Q: The target is a nuclease-like protein from Leptospira interrogans: MDSELYFYFGEIERVIGGDTILVKFELGFNVITRQRIRLHNVWSAELGSSEGEDNFESLKKKLPLKTKVIVRSRSKDVYGRYVGEVLYSKKKIQHPEDIFTIGIYLNQELAEIS

The starting minibinder is: EEEEEEEEEDEESRRRQRRQAGLIARILRRVLRRSGSPKALRNAARLFKALGLPSFPELRSFYRAIRRILRENGEEFDEEEEEEFEREAR

Structure prediction before any mutation:
């Protein structure tokens, strides 16, 4: 993936909360990294509240295990977590770049719902 | 000295923007070759725009490329796309 655009191909390992996911990235040469991605411009109520649990469950349904994603990440937050924009697809894809054409901007979708 | 540093920084920023636009154009061409679909191209343009890409200096060329590809597939800009293109072409 082109580093000057900061796009990284990955797949969902699990959803951590209504605004945080764990993504597995393959870096080549059989190097795999797992990174927590805090969804940029997405605000979710705390887990434990009804709204927070609903947001968490809704996001889990959108992003089942091994869902292919494209993550754009240019920064970390003040707690050292990677902050990212996430593209995903509800449709089958043949190539990860197909997400650019048939995919959905997750962050924008979530911001429009809340 | 500060003026020279600002000018060099601005020039570097412009070079980065041009490289980014070129990378986006290459992605769009690859995707179109695989899909062959005007809808796919429109979706990609919408996603890149929502992400703030490409930067403003390259938007006109970006919209021209999209319009050319749509026309090659028997499609025209819709009303919203025409308004956006005219705004960016100015």
């Amino acid at each position: 993936m082109d580093s000057e655009l900061y796009f990284y191909f990955g797949e969902i390992e699990r959803v951590i909360g209504g605004d945080t996911i764990l993504v597995k990235f393959e870096l080549g040469f059989n190097v795999i990294t797992r990174q927590r991605i805090r969804l940029h411009n997405v605000w979710s109520a705390e887990l434990g509240s009804s709204e927070g649990e609903d947001n968490f469950e809704s996001l889990k349904k959108k992003l089942p295990l091994k869902t292919k994603v494209i993550v754009r990440s240019r920064s970390k937050d003040v707690y050292g977590r990677y902050v990212g924009e996430v593209l995903y697809s509800k449709k089958k894809i043949q190539h990860p770049e197909d997400i650019f054409t048939i995919g959905i901007y997750l962050n924008q979708e979530l911001a429009e719902i809340s | 000295e500060e003026e020279e540093e600002e000018e060099e920084e601005d020039e570097e920023s412009r070079r980065r923007q041009r490289r980014q636009a070129g990378l986006i154009a290459r992605i769009l061409r690859r995707v179109l070759r695989r899909s062959g679909s005007p809808k796919a191209l429109r979706n990609a343009a919408r996603l890149f725009k929502a992400l703030g890409l490409p930067s403003f200096p390259e938007l006109r060329s970006f919209y021209r490329a999209i319009r050319r590809i749509l026309r090659e597939n028997g499609e025209e800009f819709d009303e919203e796309e025409e308004e956006e293109f005219e705004r960016e072409a100015r």

Every structure and every effect on binding here comes from computation, not from experiment.

Is N43R+F48V in the binder a neutral change as far as binding goes?

A: No, it is predicted to be very detrimental. In the starting design, binder N43 hydrogen-bonds to the backbone of target T101, and F48, also on helix 2, lies against target F7 and F100. The mutant has no reliable modelled position. Valine may be too short to reach those rings, though neither replacement is tested alone.

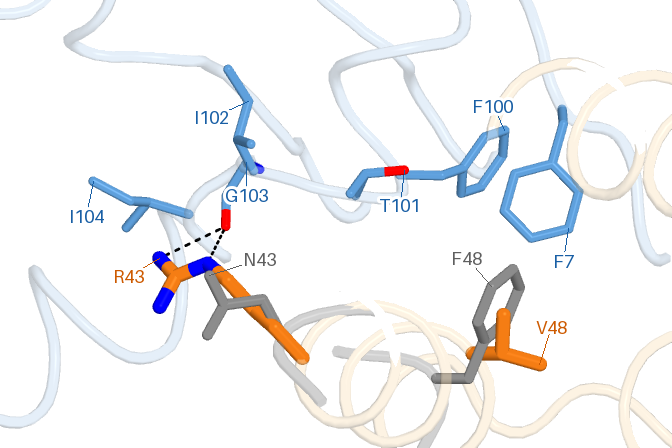
Binder N43R+F48V near target F7, F100 and T101, with old side chains gray, new ones orange and target residues blue. The close-ups each come from a single predicted structure, whose polar contacts are dashed; a bond that most other predictions lack is treated as absent in the text.

Q: Imagine a binder that differs from the start only by A44F+P57A. How does its affinity compare?

A: Predicted affinity is far lower. Binder A44, on helix 2, sits against target T101, while P57, on helix 3, makes no lasting contact. No dependable complex emerges, so crowding by the new ring is only an inference, and losing the proline could also matter.

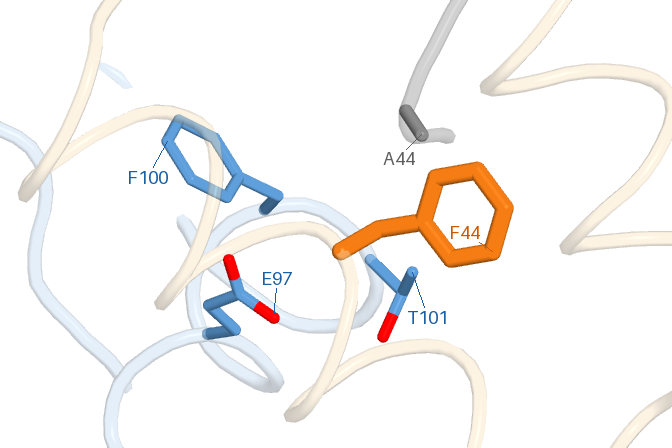
Binder A44F, overlaid on the earlier design's pose, with target E97, F100 and T101.

Q: Is it true that L23Y+L51A leaves binding unaffected?

A: No, binding is expected to drop sharply. Binder L23, on helix 1, touches target D2, E4 and L5, and binder L51, on helix 2, nestles among target F7, E85, L87 and Y105. The mutant cannot be placed with confidence, but alanine would plausibly leave much of L51's space empty.

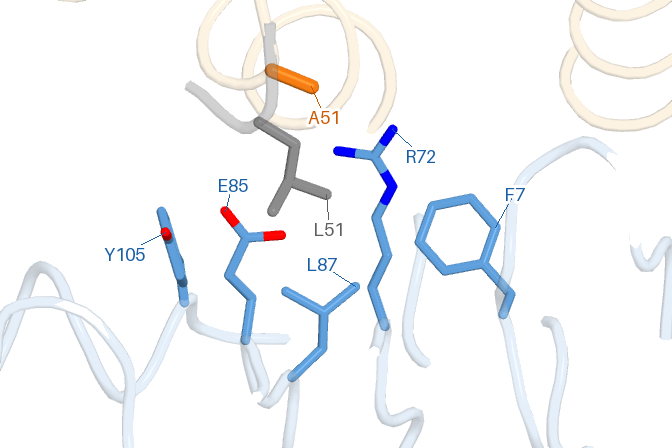
Binder L51A, overlaid on the earlier design's pose, with target F7, R72, E85, L87 and Y105.

Q: Suppose V31Y+L51E is introduced. What happens to binding?

A: It is predicted to weaken greatly, leaving the mutant's placement uncertain. Binder V31, on helix 1, originally meets target T101, where tyrosine may be too large. Glutamate at binder position 51 would bring a negative charge to a largely hydrophobic patch beside target E85. Either could be responsible.

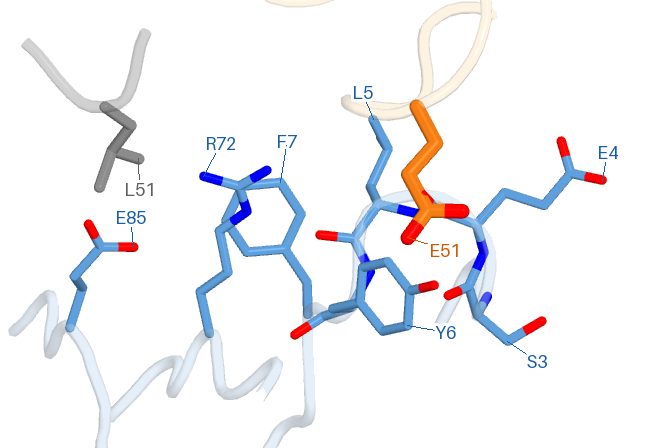
Binder L51E, overlaid on the earlier design's pose, with target L5, F7, R72 and E85.

Q: Is N43R+L47F a neutral change?

A: No, it is computed to be highly detrimental. Binder L47, on helix 2, fits against target F100, G103 and Y105. The new contacts cannot be read reliably, but a rigid aromatic ring may not fit so close to the target's backbone.

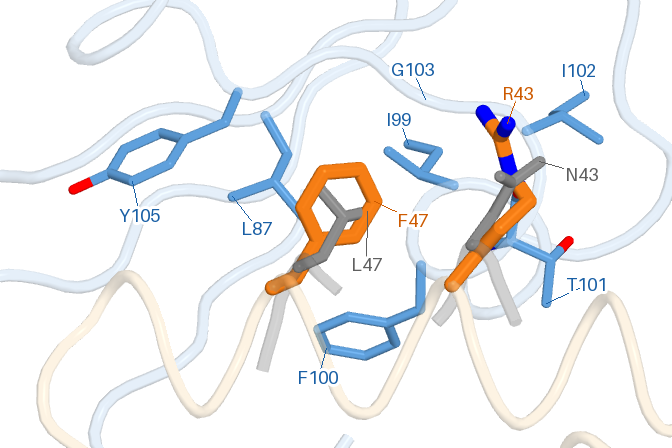
Binder N43R+L47F with target L87, F100, T101, G103 and Y105.

Q: Imagine N43R+L47N instead. How does its affinity compare with the best design so far?

A: Predicted affinity is comparable, so the starting design stays. Binder R43 still touches target T101 but loses the hydrogen bond. Binder N47 trades leucine's contacts for one with target L87 and a hydrogen bond to the backbone of target F100. Arginine is tolerable in this pairing, which casts suspicion on its earlier partners, F48V and L47F, although N47 could be offsetting a cost.

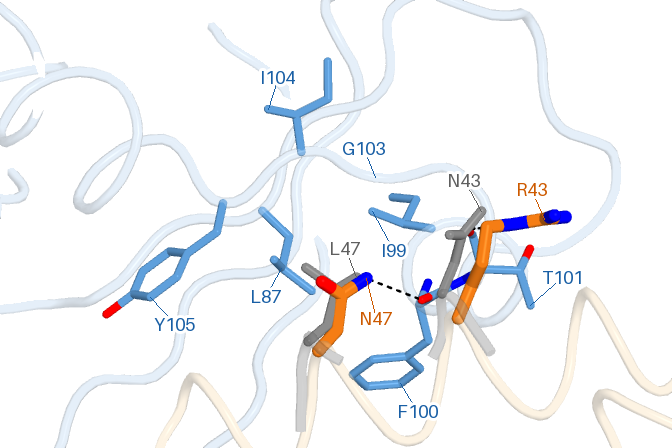
Binder N43R+L47N with target L87, F100, T101, G103 and Y105.

Q: Is it true that R19A+F48L makes no difference to binding?

A: No, predicted binding falls steeply, with no trustworthy bound arrangement. Alanine cannot keep the salt bridge from binder R19, on helix 1, to target E4, and leucine removes the ring facing target F7 and F100. Both mutants that shrink F48 fare badly, hinting that the ring matters.

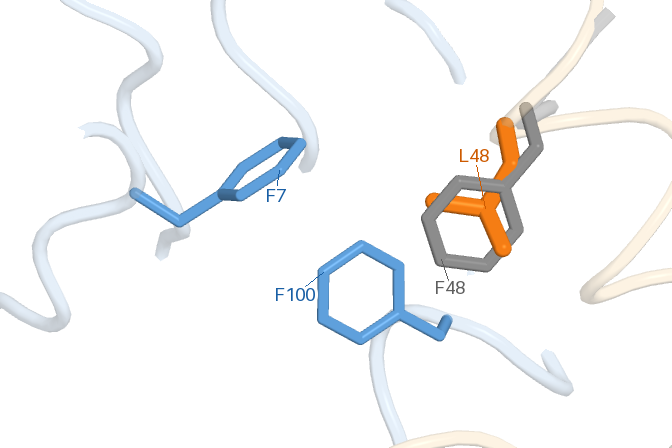
Binder F48L with target F7 and F100.

Q: Suppose the binder carries Q20S+R30F. What happens?

A: Modelled binding becomes much weaker. On helix 1, binder Q20 hydrogen-bonds to the backbone of target E4 and touches L5, while binder R30 forms a salt bridge with target E97. The mutant's position is unresolved, but serine probably lacks the reach, and phenylalanine has no charge to offer.

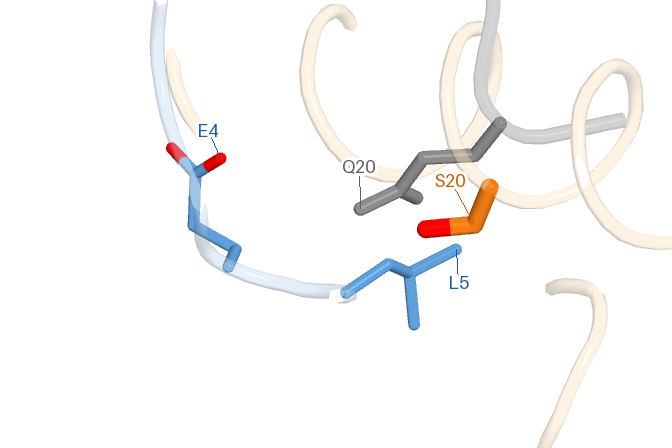
Binder Q20S with target E4 and L5.

Q: Is E7A+L23R neutral for binding?

A: No, it is predicted to be beneficial, and this becomes the best design so far. Binder position 7, on helix 1, has no lasting target contact before or after. Binder R23 gives up leucine's contacts with target D2, E4 and L5 and only grazes target F7 and F9.

Elsewhere, binder Q20, I24 and I27 gain contacts with target Y6, F7 and E97, respectively. Binder R19 loses its salt bridge, and A40 and F48 lose touch with target T101 and F7. Helix 1 may be settling more favorably, but the replaced residues' own contacts do not explain the gain.

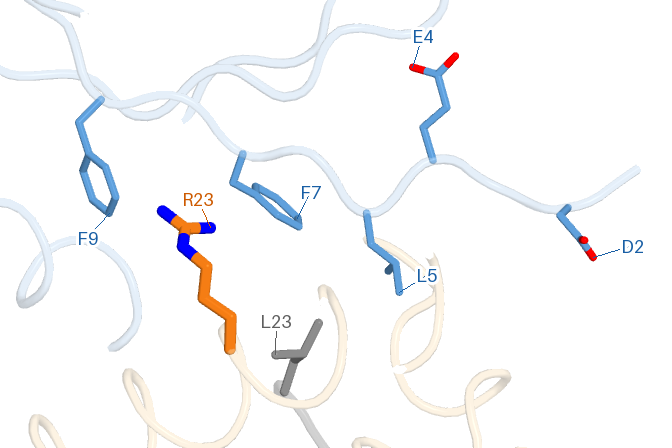
Binder L23R with target D2, E4, L5, F7 and F9.

Q: Imagine a version that differs from this new design only by L51M+F56R. How does its affinity compare?

A: Predicted affinity is lower. Binder M51 keeps leucine's neighbors and adds target E85, but its backbone hydrogen bond to target R72 disappears. In the following loop, binder F56 rests on target L5, whereas R56 finds no stable partner. The binder also shifts, undoing the recent gains at Q20, I24 and I27, which may contribute.

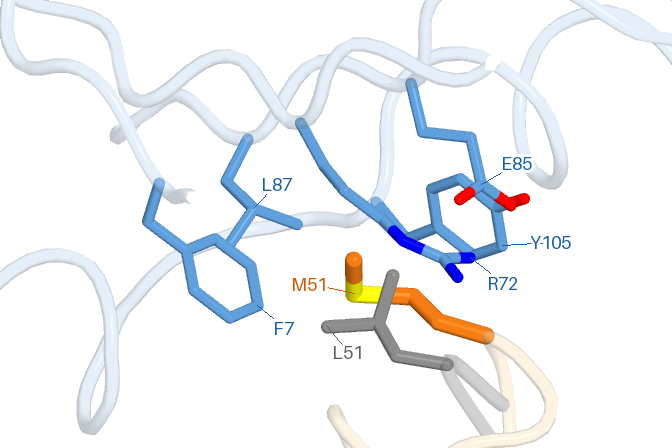
Binder L51M with target F7, R72, E85, L87 and Y105.

Q: Is it true that R30Q+L47V leaves binding unaffected?

A: No, binding is expected to drop. Uncharged binder Q30 loses the salt bridge to target E97. Binder V47 touches only target L87, where leucine reaches F100, G103 and Y105. Either loss could account for the result.

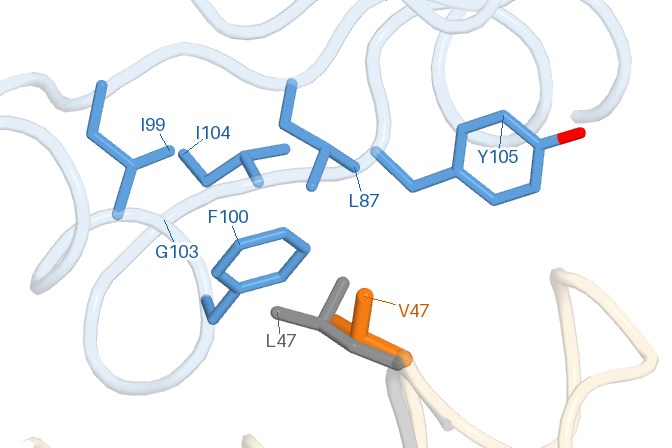
Binder L47V with target L87, F100, G103 and Y105.

Q: Suppose R34H+N43T is introduced. What happens to binding?

A: It weakens greatly in the prediction, and no clear binding mode remains. In the best design so far, binder R34, on helix 1, lies against target H95 and pairs with D98, while binder N43 hydrogen-bonds to the backbone of target T101 and G103. Histidine is shorter and mostly uncharged, and threonine lacks the amide, so both sets of interactions may suffer.

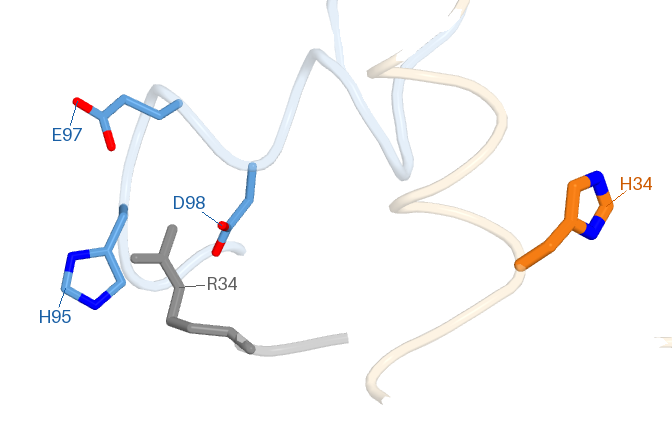
Binder R34H, overlaid on the earlier design's pose, with target H95, E97 and D98.

Q: Is L47I+L51R a neutral change?

A: No, it is predicted to be strongly detrimental, and the mutant cannot be positioned reliably. Binder L51 sits among target F7, R72, L87 and Y105, so arginine would probably bury a positive charge beside another. Isoleucine's branch near the backbone may also spoil the fit of binder position 47 against target F100 and G103.

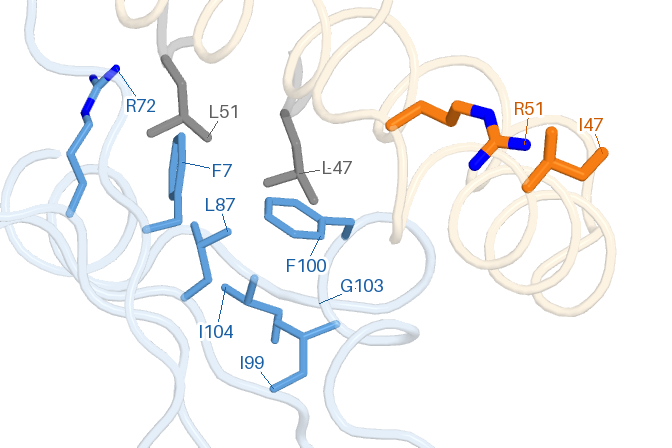
Binder L47I+L51R, overlaid on the earlier design's pose, with target F7, R72, L87, F100 and G103.

Q: Imagine adding only L47N+S55P to the best design so far. How does affinity compare?

A: Predicted affinity is higher, and both replacements are carried forward. Binder N47 loses leucine's contact with target Y105, but touches target L87 and F100 and hydrogen-bonds to the backbone of F100 and G103. An amide plausibly suits this spot, where a target helix ends and exposes backbone carbonyls.

Binder A44 gains a backbone hydrogen bond with target F100, binder I27 reaches target F7, and binder V31 moves from target T101 to F100, which binder L28 leaves. A close approach of like charges, binder K39 and target K91, also disappears. Neither serine nor proline at binder position 55 holds a target contact, but proline may stiffen the loop. Since L47N is neutral alongside N43R, the credit stays with the pair.

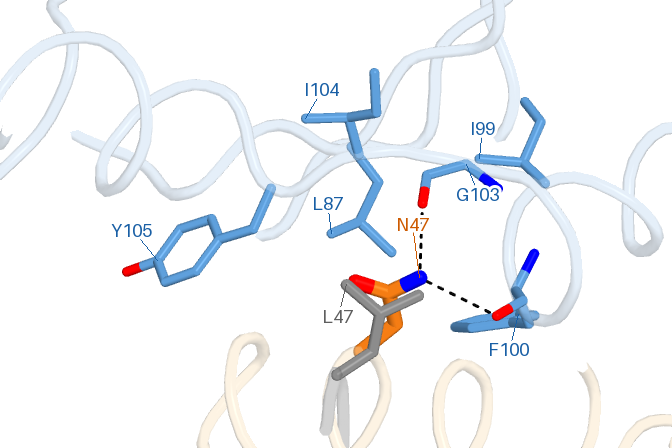
Binder L47N with target L87, F100, G103 and Y105.

Q: Is it true that adding I24L+A50R leaves binding as it is?

A: No, computed binding drops. Binder L24 keeps isoleucine's contact with target F7 but loses L5. Binder R50, on helix 2, touches target Y105 as alanine does and adds a hydrogen bond to target Q108. Meanwhile, binder R34 exchanges a salt bridge with target E97 for a hydrogen bond to H95, and binder P54 parts from target S3. The new bonds apparently do not repay the losses.

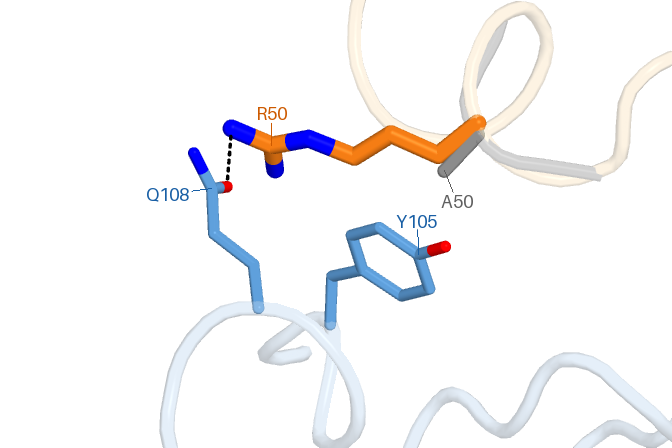
Binder A50R with target Y105 and Q108.

Q: Suppose D10S+A44F goes into the best design so far. What happens?

A: Binding is predicted to weaken greatly. Binder position 10, on helix 1, has no lasting target contact either way. Binder F44 keeps alanine's backbone hydrogen bond and its contact with target T101, and now presses against target F100. Binder I27 and V31 both lose F100, and binder I24 slips from target L5 to Y6. The ring seems to displace helix 1 from F100, consistent with the poor showing of A44F+P57A.

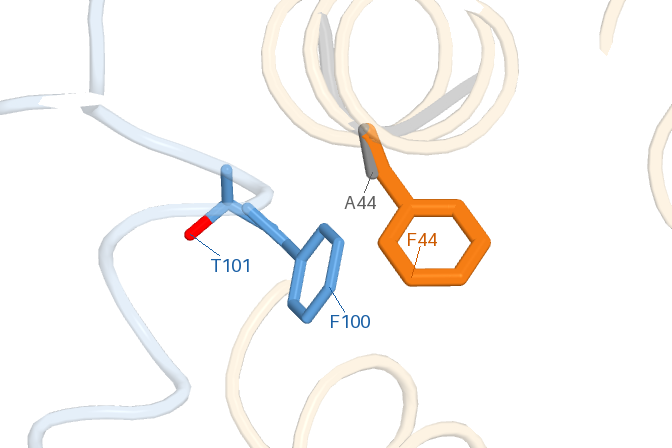
Binder A44F with target F100 and T101.

Q: Which design is best overall?

A: The one carrying E7A+L23R+L47N+S55P, which is predicted to bind far better than the start, with a confidently modelled interface: EEEEEEAEEDEESRRRQRRQAGRIARILRRVLRRSGSPKALRNAARNFKALGLPPFPELRSFYRAIRRILRENGEEFDEEEEEEFEREAR

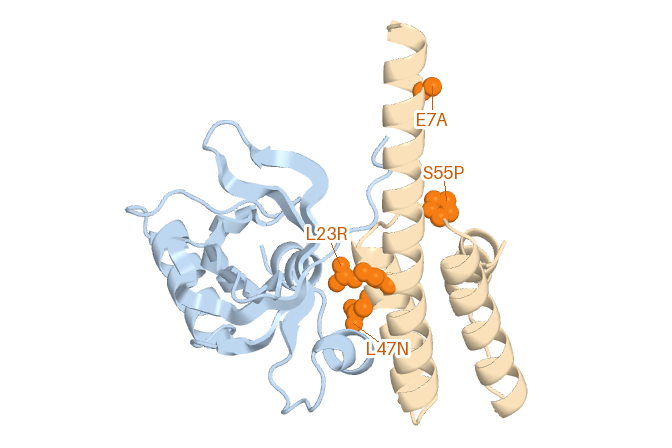
The whole final complex, with the target pale blue, the binder pale orange and side chains that differ from the start as orange spheres.

Q: What does this target want from a binder?

A: The predictions favor hydrophobic cover for target L5, F7, L87 and F100, supplied by binder I24, I27, V31, F48 and L51, with L53, P54 and F56 in the loop. Around that core, they favor amides at binder positions 20, 43 and 47 that hydrogen-bond to the target's backbone, and arginines at 30 and 34 facing acidic target E97. Binder position 44 appears to need a small side chain, and A7 with R23, and P55 with N47, are favored as pairs.

The predictions disfavor aromatic bulk at binder positions 44 and 47, smaller side chains at 48, charge or truncation at 51, and loss of the arginines at 30 and 34. Because every mutant combines replacements, each single-position preference remains an inference.